The target was a PEP-CTERM protein-sorting domain-containing protein from Rhodocyclales.

Target sequence: MNGSTRTRGRKNWACAIALAACGQLAQAAPLWLINTAGTGAGDATAASLLDVAGVGFVQILPDAANPAAFTFIEHGAYRAVQADGSTPLGPYDLTIRYSVQGSGSFLDPTALSFTSGSIELYSDANFDFGTAVANYGTDNGTRIALLSVLGGGIAANGLVTMDAALVAGSLLPGYLFDAGGTDLGNLAKVVFSLGIYNQQTTPDELMVAEIVCGMAGYTGPGCDGTAFTNTPLAYTVRDGGYATVTVVPEPGGASLAIAGLGLLAISARRRRASGTAG

Starting minibinder sequence: GYRYKLEIYKVDGDDEELLEEIENDELDKMTDAEFREFGHDKLLEYAGKDMNYINEQYVSEDNVYVQFGIAKDKDGNEKYLAKATIIEEDD

Computed backbone of the complex, before any changes:
Amino acid sequence: MNGSTRTRGRKNWACAIALAACGQLAQAAPLWLINTAGTGAGDATAASLLDVAGVGFVQILPDAANPAAFTFIEHGAYRAVQADGSTPLGPYDLTIRYSVQGSGSFLDPTALSFTSGSIELYSDANFDFGTAVANYGTDNGTRIALLSVLGGGIAANGLVTMDAALVAGSLLPGYLFDAGGTDLGNLAKVVFSLGIYNQQTTPDELMVAEIVCGMAGYTGPGCDGTAFTNTPLAYTVRDGGYATVTVVPEPGGASLAIAGLGLLAISARRRRASGTAG
Amino acid sequence: GYRYKLEIYKVDGDDEELLEEIENDELDKMTDAEFREFGHDKLLEYAGKDMNYINEQYVSEDNVYVQFGIAKDKDGNEKYLAKATIIEEDD
Repeated sequence: MNGSTRTRGRKNWACAIALAACGQLAQAAPLWLINTAGTGAGDATAASLLDVAGVGFVQILPDAANPAAFTFIEHGAYRAVQADGSTPLGPYDLTIRYSVQGSGSFLDPTALSFTSGSIELYSDANFDFGTAVANYGTDNGTRIALLSVLGGGIAANGLVTMDAALVAGSLLPGYLFDAGGTDLGNLAKVVFSLGIYNQQTTPDELMVAEIVCGMAGYTGPGCDGTAFTNTPLAYTVRDGGYATVTVVPEPGGASLAIAGLGLLAISARRRRASGTAG
Repeated sequence: GYRYKLEIYKVDGDDEELLEEIENDELDKMTDAEFREFGHDKLLEYAGKDMNYINEQYVSEDNVYVQFGIAKDKDGNEKYLAKATIIEEDD
């Protein structure tokens, strides 16, 4: 009996939700200063939120003891621009490479947790992110900072949040400042907060070569002489959201919250012409 | 316990035609990861390896969890869909 005929109407609700959350976030973020050329606070651009967008590759490892549980690792690359999503932050590009890890549940998307990882910030004289080989267009960048993931998760509405601490001694002087012009490298505790939405995407050849095979070191399809395809346990994503910084003298730091849609995010759906009711 | 059900559809815009429905004891012995990979493999049997596969998570009811696998052609049109359902049963 084929009584389970179902109509699936997957609308992109996440885009509308993400837009509303993005507006809210821009109103709340603290001011800070960015000089992508590294020439000091006097030439810096004021910002409160940065728009970040990019691509990643997620690998899921199911837990042998608990079949509903998994760990994951994600590798990827972002470009940062002003909050309008298009205006450069300065004469050089601000690009990002990351490797982050966490855990989750196949049955509860809100159990997703980020537990560790590293995030590298680059000043890149070329504006070729996503169009050039060698590190996805971050290839002539100077690493200006290293961040260490403190934690993060996902809210019921699909918002992914993550905090990362500036690693002591890693920030090159002249690039990043608080609102008063103090170099962030001179502060005792600096936390970057990200609010990200993501969606599984169909990768192009550059994404497979640079993110999947290169950054992630994947040895499966796409990297072994066969064609790449997303699987439930190994897939590419397109990420978008916002980032900001907080100088936090106390535990628990500020977090940036953005509504988002990811691999595990919602398609709240009723199938049109559902198979049980007809 | 958990029961699994897999449905494979052919997609034409908003309309979907059921091609195969699988619900049996062998499915119910799988881990969640195994079941999801099984659904992917079944989808590719219909769609072929030259299409792009996208996962989409859907949580519907307290004891029913649904995930969709979507096969898209080169132009981004949805052509096939796998509906992977996990049902938590009260005995």

All structures and outcomes described here came from computation, and none was measured experimentally.

## Round 1: Y58A

The loop mutation Y58A was computed to be about neutral, and the starting sequence remained the working design. Tyr58 had rested against the target's Ala268 and Arg269 and hydrogen-bonded to the Arg269 backbone. Alanine lacks both the ring and the hydroxyl, but the variant could not be placed reliably on the target, so the contacts did not explain the tolerance.

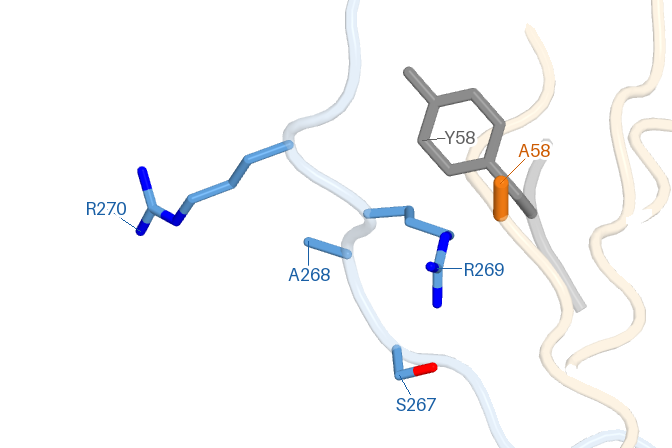
Y58A near target residues Ala268 and Arg269, with the old side chain in gray, the new one in orange and the target's residues in blue. Here and below, any dashes link polar atoms that lie close in one sampled model; the text counts only contacts that most of the models share.

## Round 2: N55M

With N55M, in strand 3, the modelled interface deteriorated, and the mutation was dropped. Asn55 had packed against the target's Gln200 and formed a backbone hydrogen bond with it. Methionine could in principle keep that bond, so the site may prefer a polar side chain, although no dependable pose was available to support this.

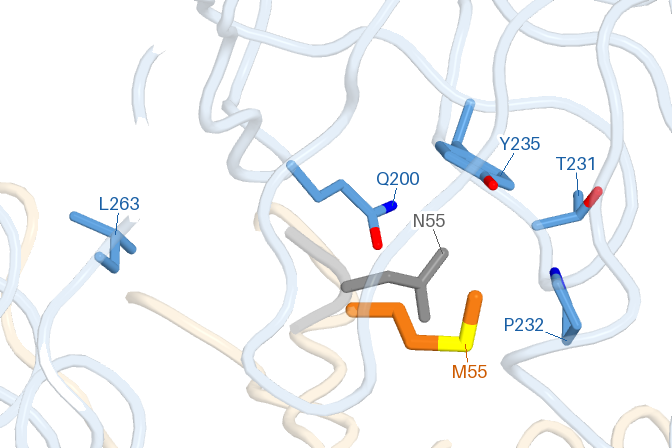
N55M beside the target's Gln200, Thr231 and Pro232.

## Round 3: D32I

D32I, in helix 2, was computed to be strongly favorable and entered the working design. Asp32 had contacted only Phe106 of the target, whereas isoleucine reached Ala68, Phe106 and Leu107. A branched hydrocarbon probably suited this nonpolar patch better than a carboxylate, which is costly to remove from water.

As the pose shifted, the binder's Gln67 replaced its Arg36 in hydrogen-bonding to the target's Phe106 backbone. Binder residues Thr31 and Tyr53 lost, respectively, a contact with target Pro67 and a backbone hydrogen bond to target Asn230.

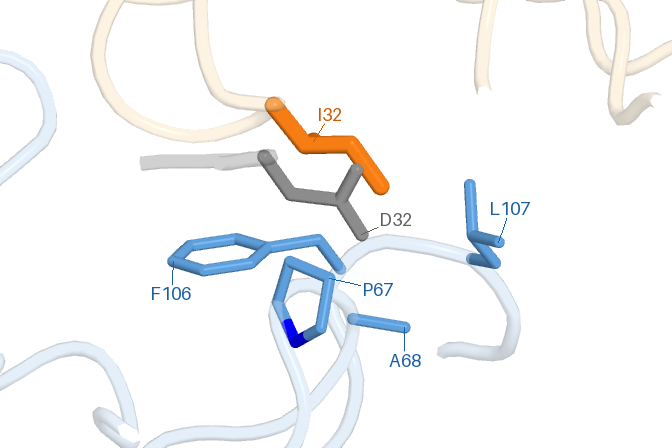
D32I among target residues Pro67, Ala68, Phe106 and Leu107.

## Round 4: Q67V/I86P

The pair Q67V/I86P caused the modelled interface to deteriorate sharply and was not kept. Gln67, in strand 5, had bonded to the target's Phe106 backbone, and Ile86, in strand 6, had packed against its Leu107. The variant had no reliable pose. Valine cannot form a side-chain hydrogen bond and proline tends to disrupt strands, so either mutation could have been responsible.

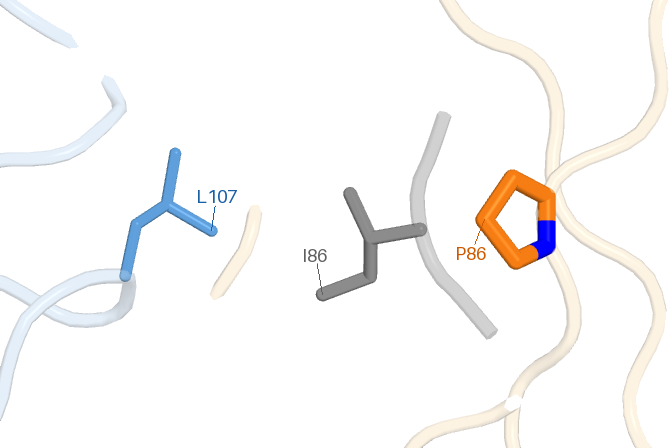
I86P near the target's Leu107, with the variant laid onto the earlier design's pose.

## Round 5: Y53T/Q57W

Y53T/Q57W made little computed difference, and the working design stayed as it was. Tyr53 had lain against the target's Gln200, while threonine found no consistent partner in the shifted pose. In the nearby binder loop, Gln57 had only grazed target Trp13, whereas tryptophan packed against target Arg10. A loss and a gain may have cancelled, or both may have mattered little.

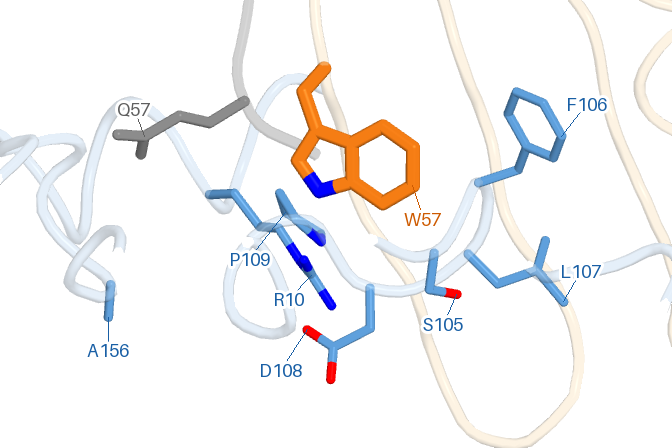
Q57W with target residues including Arg10, Phe106, Leu107 and Pro109.

## Round 6: L44E

With L44E, in helix 2, the modelled interface improved, and the mutation was carried forward. Leu44 had made no persistent contact, and glutamate only brushed the target's Thr229. The pose moved, however: the binder's Arg36 regained its hydrogen bond to the target's Phe106 backbone, which binder Gln67 lost, and packed against target Pro232. Binder His40 also met target Thr231. The benefit may have come from this repositioning of the helix more than from the glutamate's own marginal contact.

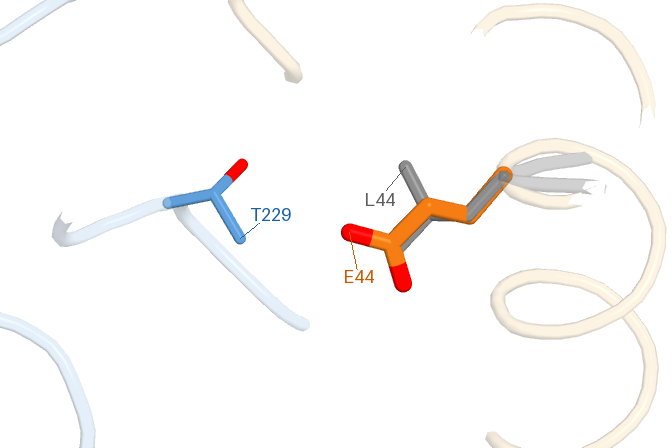
L44E near the target's Thr229, with the old binder laid onto the new pose.

## Round 7: I54F/Y58P

I54F/Y58P was computed to be favorable, and both mutations joined the working design. Ile54 had contacted the target's Gln200, and the larger phenylalanine covered Thr201 as well. Tyr58 had by now only a glancing contact with target Arg10, whereas proline settled against target Pro109. The added packing plausibly outweighed the loss of binder Arg36's hydrogen bond to target Phe106 as the pose shifted, but neither mutation could be credited alone.

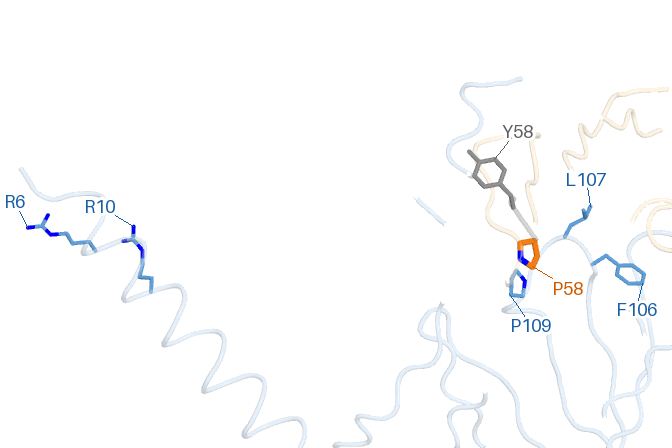
Y58P with the target's Arg10, Phe106, Leu107 and Pro109.

## Round 8: E56K/Y65L

The combination E56K/Y65L was computed to be strongly unfavorable and was discarded. The loop residue Glu56 had no stable target contact, while Tyr65, in strand 5, had packed against the target's Leu107. Losing the aromatic ring was a plausible cause, but the variant's placement was uncertain and an effect of the charge reversal could not be excluded.

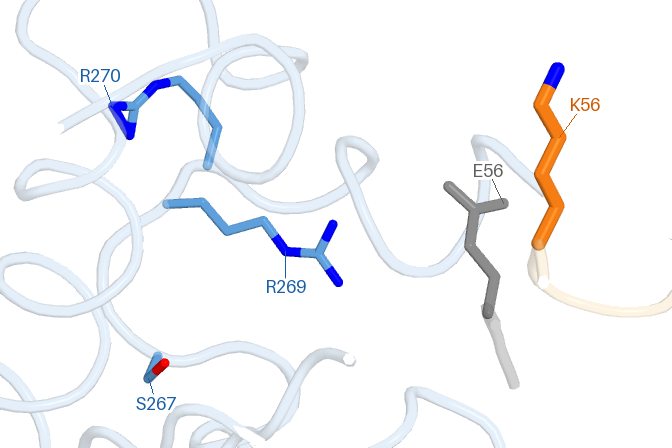
E56K with target residues Ser267, Arg269 and Arg270.

## Round 9: Y53Q

Y53Q made the modelled interface deteriorate, so tyrosine was retained. In the working design, Tyr53 packed against the target's Thr229 and formed a backbone hydrogen bond to Asn230. Glutamine bonded through its backbone to target Gln200 instead, and the shift separated binder residues Glu37, His40 and Asn55 from target Leu233, Thr231 and Pro232, respectively. The ring may have steadied the binder along this target loop. Threonine had been tolerated in round 5, but alongside Q57W and at a stage when Tyr53 did not engage the loop.

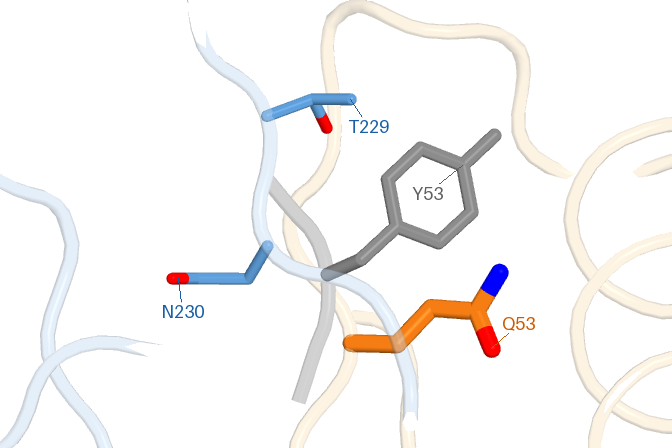
Y53Q beside the target's Thr229 and Asn230.

## Round 10: Y65V

Under Y65V the modelled interface deteriorated markedly, and the mutation was rejected. Valine still reached the target's Leu107, as tyrosine had, but the binder shifted. Its Tyr53 and Asn55 lost their packing against target Thr229 and Pro232, while its His40 and Asn52 gained hydrogen bonds to the target's Asn230 backbone and Thr202. Merely touching Leu107 was apparently insufficient, and the reach and flat face of tyrosine may have been needed to position the binder.

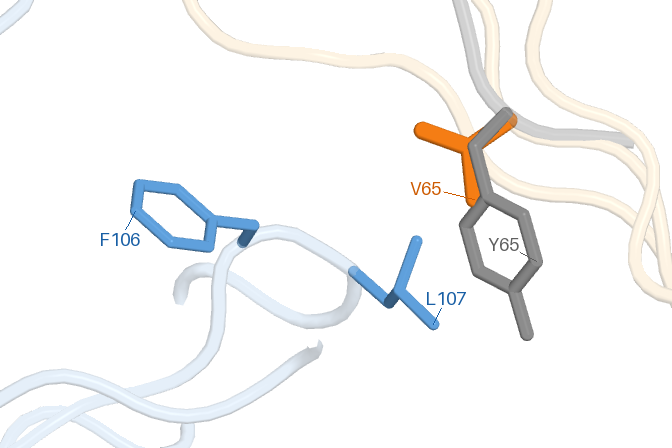
Y65V near target residues Phe106 and Leu107, with the old binder laid onto the new pose.

## Round 11: Y65V/F68L

Y65V/F68L was computed to be highly unfavorable and left the working design unchanged. The binder adopted a different pose, in which position 65 lost its contact with the target's Leu107. Position 68 had no lasting target contact as either phenylalanine or leucine. Since Y65V alone had been very damaging, it could account for the result, and F68L offered no rescue.

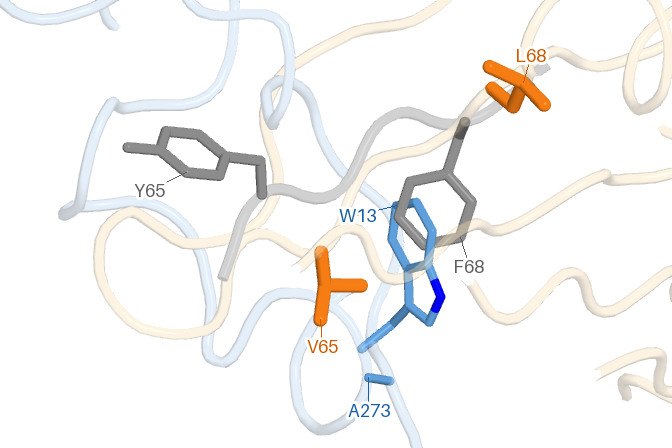
Y65V/F68L with the target's Trp13 and Ala273, the old binder being laid onto the new pose.

## Round 12: H40F

H40F, in helix 2, brought a large deterioration of the modelled interface and was not adopted. His40 had rested on the target's Thr231 and Pro232. Phenylalanine kept both and added Asn230, but the pose shifted and binder Tyr53 left target Thr229. The contacts alone did not explain so large a penalty; this mostly polar loop may suit a smaller ring capable of hydrogen bonding.

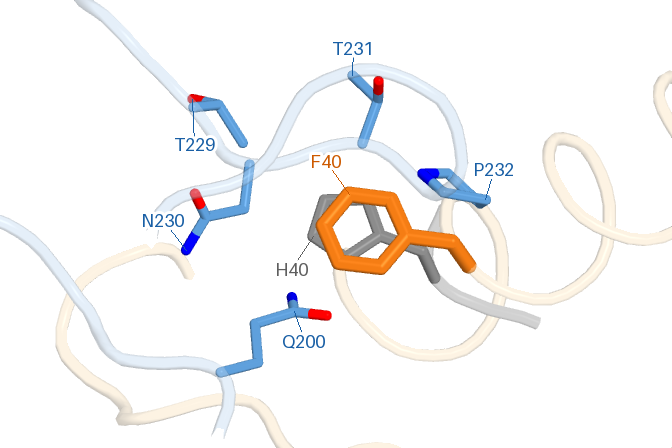
H40F with target residues Gln200 and Thr229 to Pro232.

## Round 13: N55T

N55T was computed to be roughly neutral and was not carried forward. In a shifted pose, threonine preserved the backbone hydrogen bond to the target's Gln200 but lacked asparagine's contact with target Pro232. That contact thus appeared dispensable, and the contrast with methionine was consistent with a preference for polar residues.

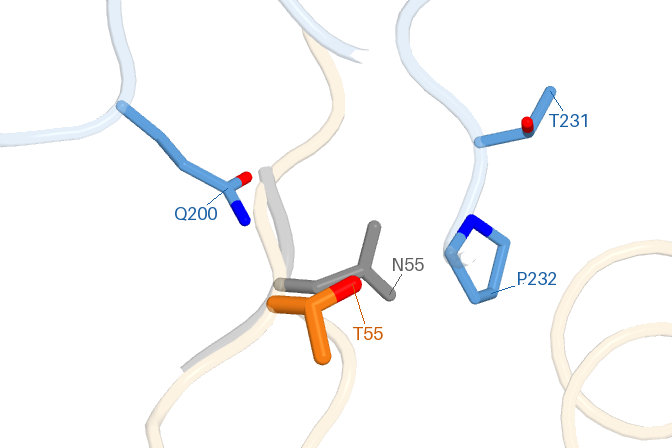
N55T beside the target's Gln200, Thr231 and Pro232.

## Round 14: L81D

With L81D, in strand 6, the modelled interface neither improved nor deteriorated appreciably, and leucine stayed. Although the pose shifted, neither side chain contacted the target consistently. The new charge was probably tolerated because the position lay outside the working design's interface.

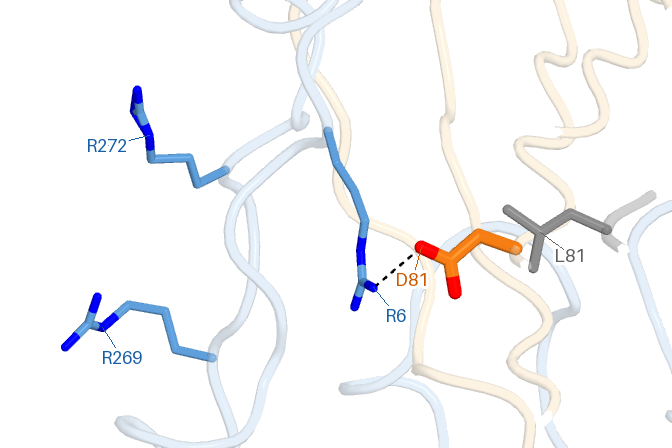
L81D with target residues Arg6, Arg269 and Arg272.

## Round 15: N55Q/F68H

N55Q/F68H had essentially no computed effect, so the working design was retained. Glutamine reproduced asparagine's backbone hydrogen bond to the target's Gln200 and its packing against Pro232, as might be expected of a similar amide. His68 skimmed target Arg10, where Phe68 had had no regular partner. Binder Tyr53 lost its contact with target Thr229 as the pose moved, suggesting that this loss alone did not explain the earlier penalties.

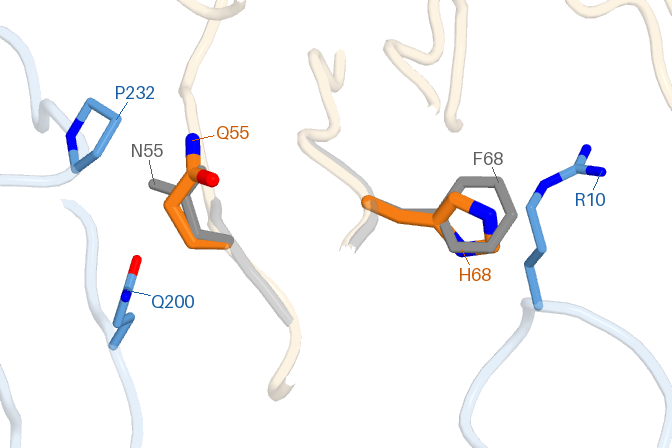
N55Q/F68H with the target's Arg10, Gln200 and Pro232, the old binder being laid onto the new pose.

## Round 16: A33K

A33K, in helix 2, was computed to be strongly unfavorable and was set aside. The methyl group of Ala33 had fitted against the target's Pro62 and Phe106. A long, charged lysine probably could not be accommodated between these nonpolar rings, although the variant yielded no trustworthy pose in which to check this.

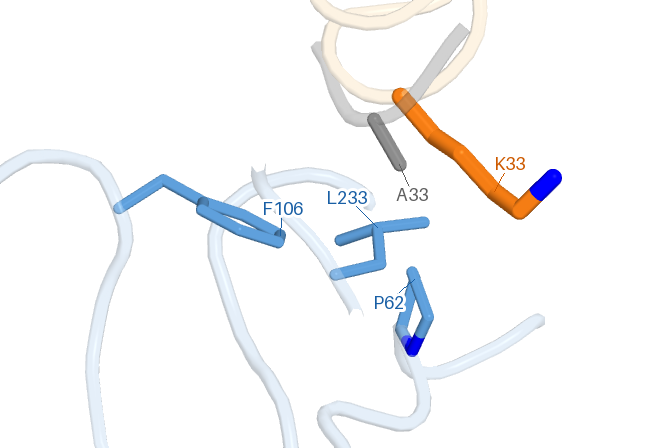
A33K among target residues Pro62, Phe106 and Leu233.

## The resulting design and the target's preferences

The best design overall was that of round 7, which carried D32I/L44E/I54F/Y58P. Its modelled interface was greatly improved over the starting one and was predicted with confidence.

Final sequence: GYRYKLEIYKVDGDDEELLEEIENDELDKMTIAEFREFGHDKLEEYAGKDMNYFNEQPVSEDNVYVQFGIAKDKDGNEKYLAKATIIEEDD

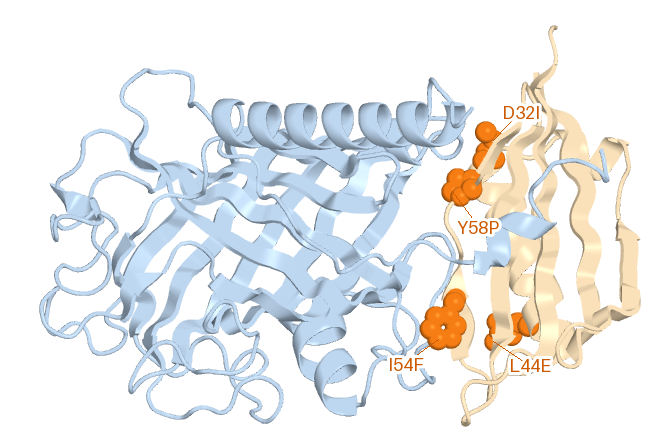
The whole final complex, with the target in pale blue, the binder in pale orange and the side chains that differ from the start as orange spheres.

The predictions favored a binder that covered the target's Phe106 and Leu107 with well-fitted, largely nonpolar groups. This meant a branched hydrophobic residue at binder position 32, a small one at 33 and tyrosine at 65, with further packing from Tyr2, Arg36 and Ile86. Along the target loop from Thr229 to Leu233, they favored histidine at binder position 40, tyrosine at 53 and glutamate over leucine at the peripheral position 44, while binder Glu37 contacted the loop's end.

The binder's strand 3 met target residues Gln200 to Thr202, and position 55, which hydrogen-bonded through its backbone, accepted the polar residues asparagine, threonine and glutamine. Phe54 in that strand and Pro58, against the target's Pro109, were favored as a pair.

The predictions argued against charge at binder positions 32 and 33, phenylalanine at 40, glutamine at 53, methionine at 55 and a small aliphatic residue at 65. They also disfavored Q67V/I86P and E56K/Y65L, each of which altered a residue in contact with the target's Leu107.